The starting design is a 64-residue minibinder with several beta strands, aimed at spore-associated protein A from Streptomyces. It has no reliably predicted position on that target. All structures and binding effects here come from computation, not measurement.

Target: MAPSASAAAAGAYGCAGNQIDSYQVKTSGGAVYGNIYLYYDSSTGKNCAVNVATSAGAYGKPTFKFVMLVKCVAGTSAGSTCVQDTYIQDPTNTGVNYSQYAGPVSISAAGRCISVTGIISLSSGPTSSQAAYTGNATHCG

Starting design: VRVLKNDFDDLDLDLENVTREDFINYPDFVSVITLPNADGTVTVTAFGFDSDGETRMVTAEFDD

Predicted complex (target, then binder):
Amino acid sequence: MAPSASAAAAGAYGCAGNQIDSYQVKTSGGAVYGNIYLYYDSSTGKNCAVNVATSAGAYGKPTFKFVMLVKCVAGTSAGSTCVQDTYIQDPTNTGVNYSQYAGPVSISAAGRCISVTGIISLSSGPTSSQAAYTGNATHCG
Amino acid sequence: VRVLKNDFDDLDLDLENVTREDFINYPDFVSVITLPNADGTVTVTAFGFDSDGETRMVTAEFDD
Repeated sequence: MAPSASAAAAGAYGCAGNQIDSYQVKTSGGAVYGNIYLYYDSSTGKNCAVNVATSAGAYGKPTFKFVMLVKCVAGTSAGSTCVQDTYIQDPTNTGVNYSQYAGPVSISAAGRCISVTGIISLSSGPTSSQAAYTGNATHCG
Repeated sequence: VRVLKNDFDDLDLDLENVTREDFINYPDFVSVITLPNADGTVTVTAFGFDSDGETRMVTAEFDD
């Protein structure tokens, strides 16, 4: 299985397609509580994201985990602020805690930039010590 | 202000009249997510604790 270099290959966590990027969800101190994996399915033209806790981020314990995928308005430049056209997030209700990951969330964004946001808390809700990632516009093809 | 979703049971904040700055800085909110919209409004989701210690979420749209 020489080409099974892994997590960059096929979809996972309910996302289809191939992994095209990943982002670390860090506390202010630099601890990585989660990884956002971004997938693209060329057969549907959809981006899909999940936010998967690490062991430091309480993987396996039902705590607050959050992921959001934003489709930016037309004409957005890579690296700039993503002005939203549409977005999808998980969870959409309070009191929802996941043990392993938030998502999948998917959106049709062919020809548009997207951005991702993820949050991992060690408790049943967000805290001031939680890990977060918020990206600017990216993957604009 | 347009309130899109408010899961707080007893939030002591006048959501219909609050400014975006006062909303974001409201002391009971632990974190906020800000999304600019194409029409120039801004959608803000805030997470915080209500009076019973439960974590709640509120989403509002500001025209500024």

Each trial alters the template, meaning the best design so far. Changes are always to the binder.

## Trial 1: V30Q/L35K

In terms of predicted binding, V30Q/L35K is neither a gain nor a loss. Two hydrophobic residues on the binder's second strand become polar, but neither version settles on the target, so there are no contacts to compare. The starting design remains the template.

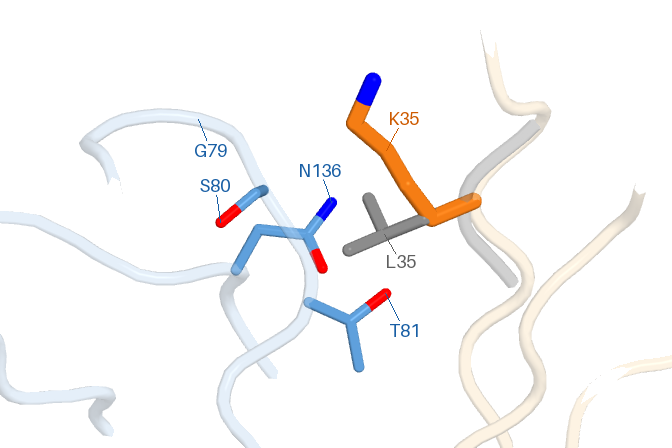
L35K near target Gly79, Ser80, Thr81 and Asn136, with the old binder laid onto the new pose; old side chains are gray, new ones orange and target residues blue. Throughout, dashed lines are the polar contacts of just the one model drawn; the text goes by what most predictions agree on, which may be fewer bonds.

## Trial 2: N37I/R56Q

When N37I/R56Q is applied, binding is expected to weaken. The second strand trades an amide for a branched hydrocarbon, and the fourth loses a positive charge. With both placements uncertain, contacts cannot explain the decline. The pair is dropped.

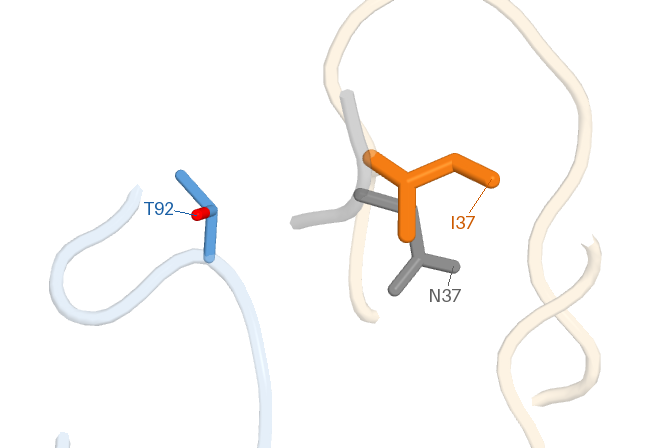
N37I near target Thr92, with the old binder laid onto the new pose.

## Trial 3: F49Y

Relative to the template, F49Y is predicted to bind better. The binder now takes a definite position, with Tyr49, on its third strand, lying against target Gly125 and Pro126 and hydrogen bonding to their backbone. Tyrosine is phenylalanine plus a hydroxyl, which plausibly helps locate the ring on this loop. F49Y enters the template.

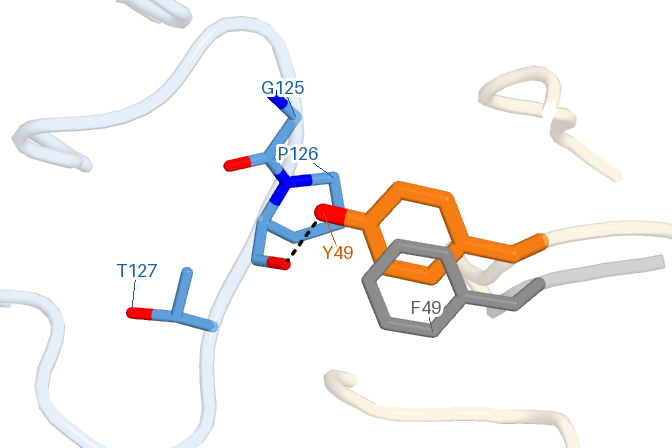
F49Y beside target Gly125, Pro126 and Thr127.

## Trial 4: R56K

Against the target, R56K is predicted to perform on par with the template. Binder Arg56 rests against target Thr94, whereas the shorter lysine only grazes it, and neighboring Met57 loses touch with target Thr92. These contacts seem to contribute little here. Arg56 stays.

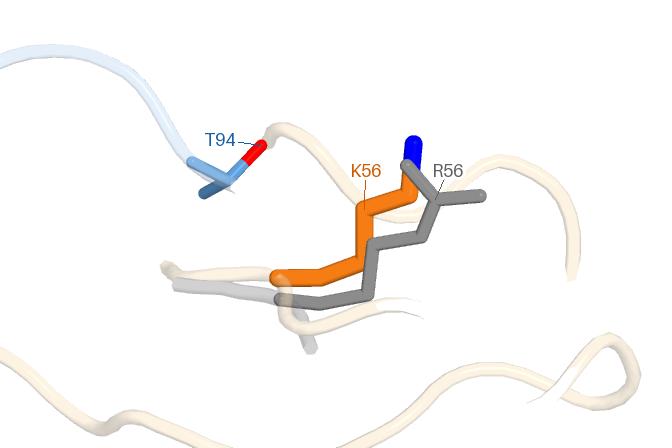
R56K beside target Thr94.

## Trial 5: K5S

The K5S variant is modelled to engage the target about as strongly as the template does. Lys5, on the binder's first strand, hydrogen bonds to target Asn93 and the backbone of Thr92; serine makes no lasting contact. Exposed hydrogen bonds often add little because water can replace them, which may apply here. Lys5 is retained.

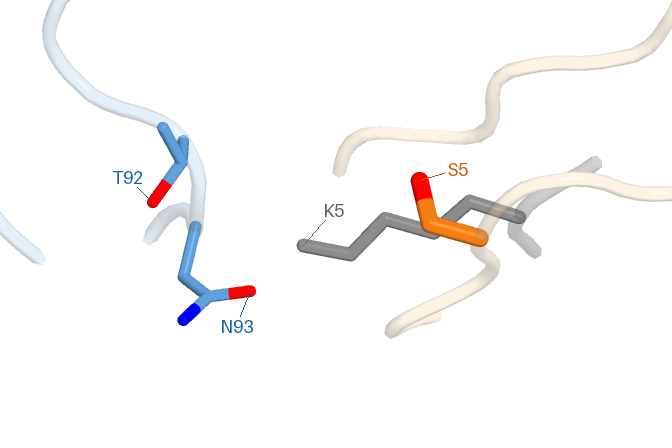
K5S beside target Thr92 and Asn93.

## Trial 6: Y49L

For predicted binding, Y49L is neither a step forward nor a step back. Leucine gives up the hydrogen bonds to target Gly125 and Pro126 and only brushes them. Meanwhile binder Thr55 gains contact with target Phe64 and a backbone-to-backbone hydrogen bond with Gly95, perhaps compensating. The hydroxyl is therefore not the only route to a settled position, though the template keeps Tyr49.

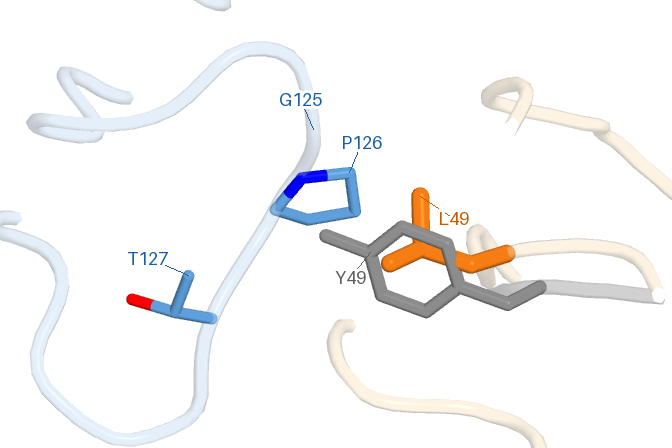
Y49L beside target Gly125, Pro126 and Thr127.

## Trial 7: L35Y/M57K

With L35Y/M57K, binding is predicted to weaken sharply. In the template, Leu35 nestles against target Met68, Gln84 and Tyr87, while Met57 lies along target Thr92, Asn93 and Thr94. The variant has no dependable placement. A bulky ring could crowd the first site, or a charge could disturb the second, but the trial cannot separate them. Both are discarded.

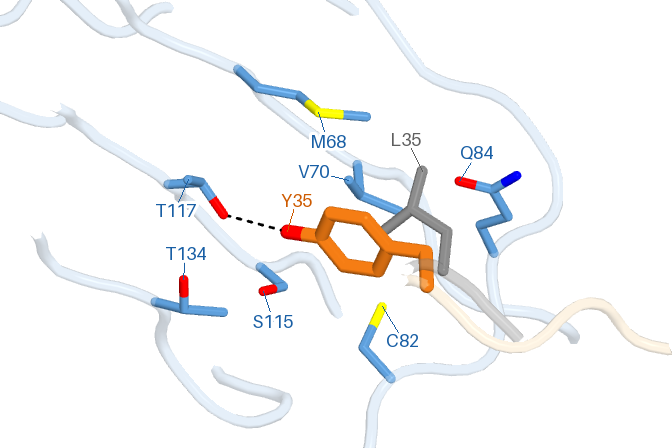
L35Y among target residues including Met68, Val70, Gln84 and Thr117.

## Trial 8: V30A

Compared with the template, V30A is expected to bind about the same. Binder Val30 touches target Pro126 and Thr127, and alanine keeps only the proline contact. Valine's extra bulk appears to matter little here. The template is unchanged.

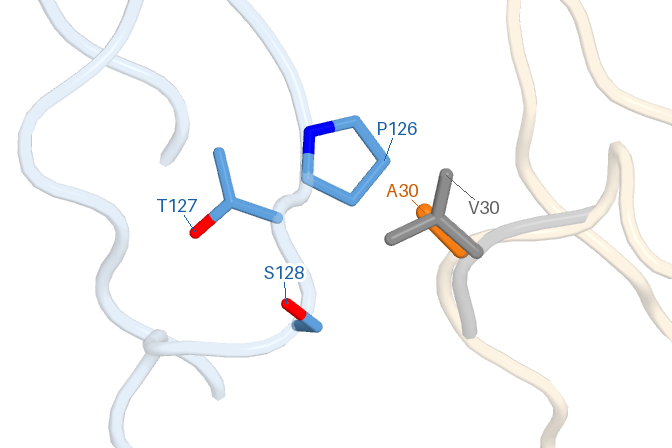
V30A beside target Pro126, Thr127 and Ser128.

## Trial 9: K5F

The K5F variant is predicted to perform worse than the template, and its position becomes uncertain. Losing the lysine's hydrogen bonds to target Thr92 and Asn93 is unlikely to be the whole reason, since serine loses them harmlessly. More likely, a large nonpolar ring suits this polar spot poorly. Lys5 stays.

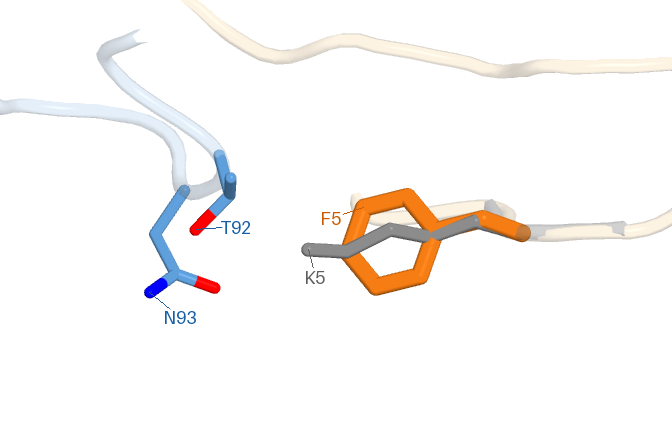
K5F near target Thr92 and Asn93, with the variant laid onto the earlier design's pose.

## Trial 10: V30N/P36W/A38R

The V30N/P36W/A38R variant is expected to engage the target more strongly than the template does. Asn30 meets target Gln130, where valine met Pro126 and Thr127. Trp36 keeps proline's contact with target Val83 and its backbone hydrogen bond to Gln84, while the broad ring also reaches Thr81. In the following binder loop, Arg38 lies against target Val73, which alanine only skimmed.

Elsewhere, binder Asp7 and Ser31 gain hydrogen bonds to target Thr94 and Gln130, respectively, and Ile33 meets target Thr117. Binder Phe47 leaves target Pro126, and Tyr49 loses its bonds to Gly125 and Pro126. Broader coverage may explain the gain, but no single change can claim it. All three are carried forward.

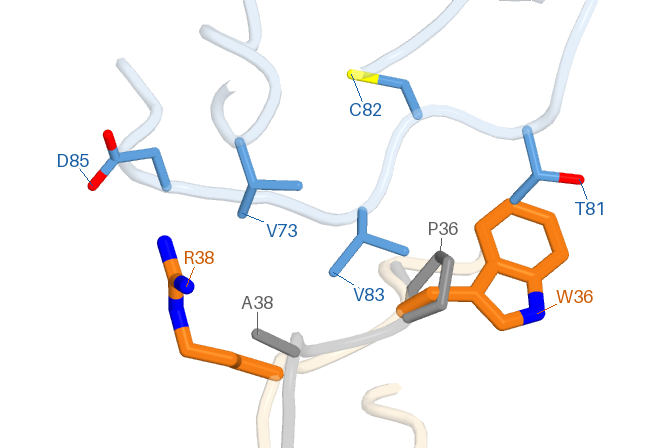
P36W and A38R beside target Val73, Thr81, Cys82, Val83 and Asp85.

## Trial 11: N37F

In predicted binding, N37F is a large step backward. Binder Asn37 hydrogen bonds to target Gln84, and with phenylalanine the binder no longer has a clear position. The ring cannot make that bond and needs more room, so this site seems to prefer a compact polar residue. Asn37 is kept.

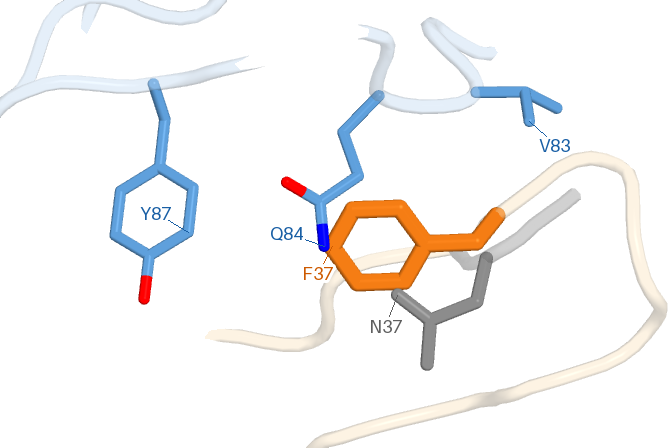
N37F near target Val83, Gln84 and Tyr87, with the variant laid onto the earlier design's pose.

## Trial 12: K5T/F47Y/T55A

When K5T/F47Y/T55A is applied, predicted binding holds about steady. Thr5 loses the lysine's hydrogen bonds. Binder Phe47 touches target Phe64, Phe66 and Ile119, but tyrosine retains only Phe64. Ala55 gives up threonine's contact with target Phe64 and hydrogen bond to Ser121, merely grazing Thr94 and Gly95. Binder Asn30, Ile33 and Tyr49 also shed contacts. These losses do not explain the level outcome, and the template stands.

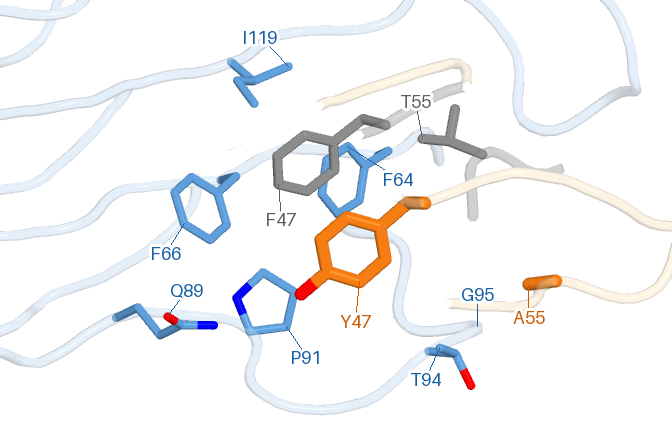
F47Y and T55A among target residues including Phe64, Phe66, Thr94, Gly95 and Ile119.

## Trial 13: S31I

S31I is predicted to bind better than the template. Binder Ser31 hydrogen bonds to target Gln130 through both side chain and backbone. Isoleucine instead fits against target Ile119, Gln130 and Ala132, while binder Ile33 gives up Ile119. Binder Asn30 gains hydrogen bonds to target Thr127 and Gln130, and Tyr49 gains contact with target Ser129. A branched hydrophobic residue, well suited to a strand, likely covers this largely nonpolar patch better. S31I joins the template.

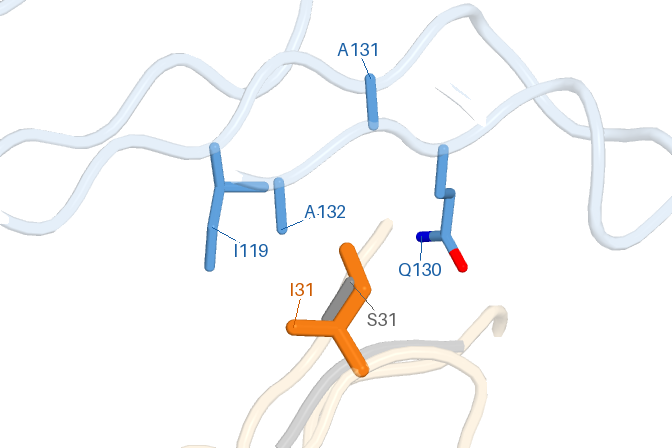
S31I beside target Ile119, Gln130, Ala131 and Ala132.

## Trial 14: Y49L

On this template, Y49L is predicted to perform far worse. Tyr49 now hydrogen bonds to the backbone of target Leu122, Ser123 and Ser129, and lies against Ser123 to Gly125, Ser129 and Gln130. Leucine only skims the loop, and binder Asn30 and Glu54 lose their bonds to target Thr127 and Asn97, respectively. The same change is neutral in trial 6, so tyrosine seems to have grown important as its surroundings shifted. It stays.

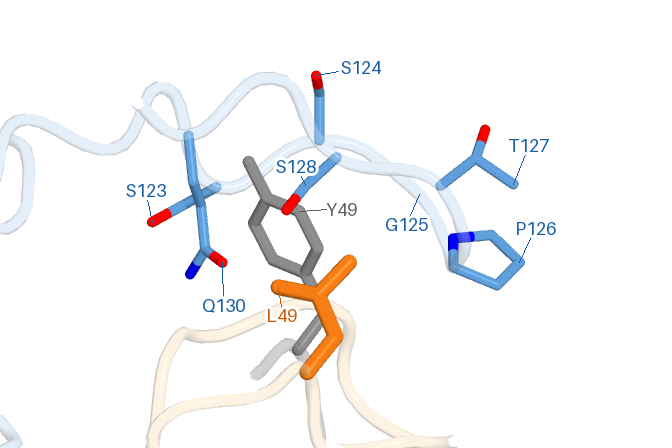
Y49L beside the target stretch from Ser123 to Ser128, and Gln130.

## Trial 15: K5S/D7R/I31L

The K5S/D7R/I31L variant is modelled to engage the target far less strongly than the template does, with no settled position. In the template, Lys5 bonds to target Asn93, Asp7 bonds to the side chain and backbone of target Thr94, and Ile31 covers its nonpolar patch. K5S is tolerated earlier, so suspicion falls on the charge reversal at position 7 or leucine's different branching, though neither is isolated. None is kept.

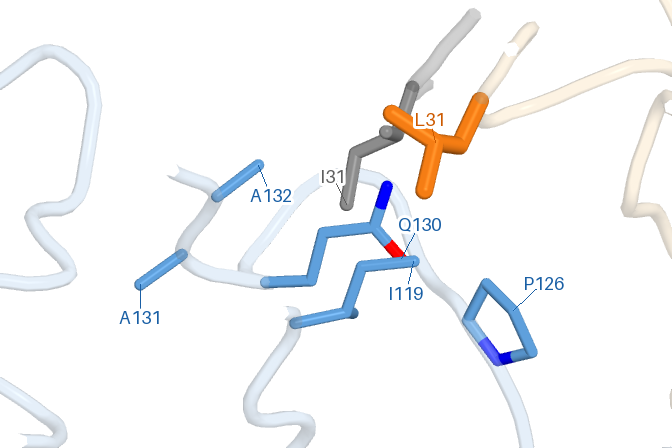
I31L among target Ile119, Pro126, Gln130, Ala131 and Ala132.

## Trial 16: I31A/R38D

For predicted binding, I31A/R38D is a major setback, and the binder sits differently. Ala31 touches target Thr134 instead of Ile119, Gln130 and Ala132. Template Arg38 lies against target Val73 and forms a salt bridge with Asp85, whereas aspartate holds no steady contact. Lost hydrophobic bulk and repulsion between like charges could each contribute. The pair is dropped.

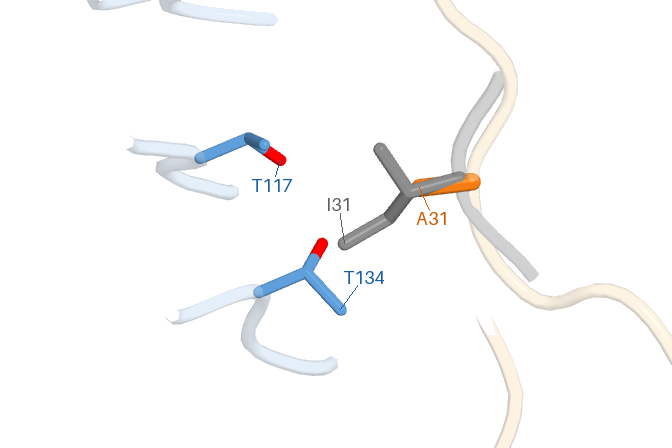
I31A near target Thr117 and Thr134, with the old binder laid onto the new pose.

## Trial 17: D7Q/A60L

With D7Q/A60L, binding is expected to strengthen. Gln7, in a binder loop, keeps aspartate's hydrogen bonds to target Thr94 and also touches and bonds to Asn93, plausibly because its longer amide can both donate and accept. Position 60, on the fourth strand, makes no lasting target contact as either residue, although leucine could act through the binder's fold, so the credit cannot be assigned. Binder Tyr49 loses contact with target Ser123 and Gly125. Both changes are kept.

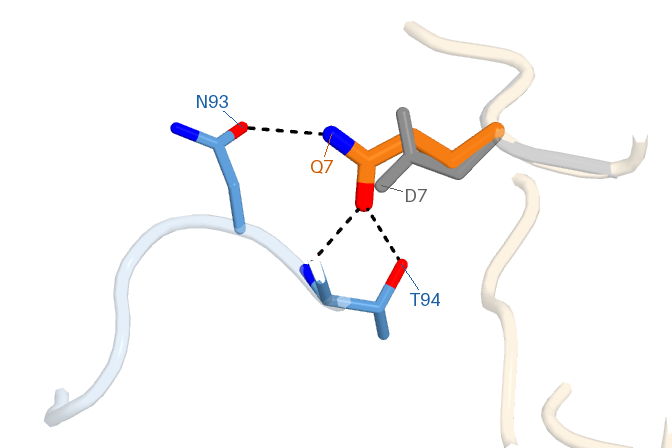
D7Q beside target Asn93 and Thr94.

## The final design

The best design overall carries D7Q/V30N/S31I/P36W/A38R/F49Y/A60L. It is predicted to bind far better than the start, with a confidently modelled interface.

Final design: VRVLKNQFDDLDLDLENVTREDFINYPDFNIVITLWNRDGTVTVTAFGYDSDGETRMVTLEFDD

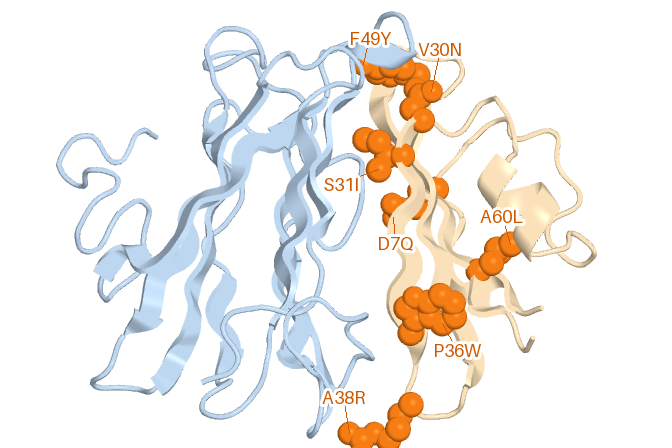
The final complex, with the target pale blue, the binder pale orange and side chains that differ from the start as orange spheres.

## What this target wants

The predictions favor a binder whose second strand lays hydrophobic side chains across the target's strands: Ile31 on target Ile119 and Ala132, Ile33 on Thr117, and Leu35 on Met68 and Tyr87. From the third strand, Phe47 adds contact with target Phe64, Phe66 and Ile119, though tyrosine is tolerated there in one combination.

Around this center, they favor specific polar partners. Binder Tyr49 supplies a ring and hydroxyl for the target's Leu122 to Gln130 stretch, and compact Asn37 bonds to target Gln84. These two have the clearest support from single changes, along with Ile31. Support for the rest comes from combinations: broad Trp36 over target Thr81 and Val83, positive Arg38 by Asp85, and the amides of Asn30 and Gln7 at Gln130 and at Asn93 and Thr94, respectively. Binder positions 5, 55 and 56 appear more forgiving.

The predictions disfavor phenylalanine at binder positions 5 and 37, and leucine at 49 once the tyrosine is fully engaged. They also warn, less specifically, against enlarging Leu35, shrinking or reshaping Ile31, charging position 57, or placing a positive residue at 7 or a negative one at 38, since each of these is tested only alongside other changes.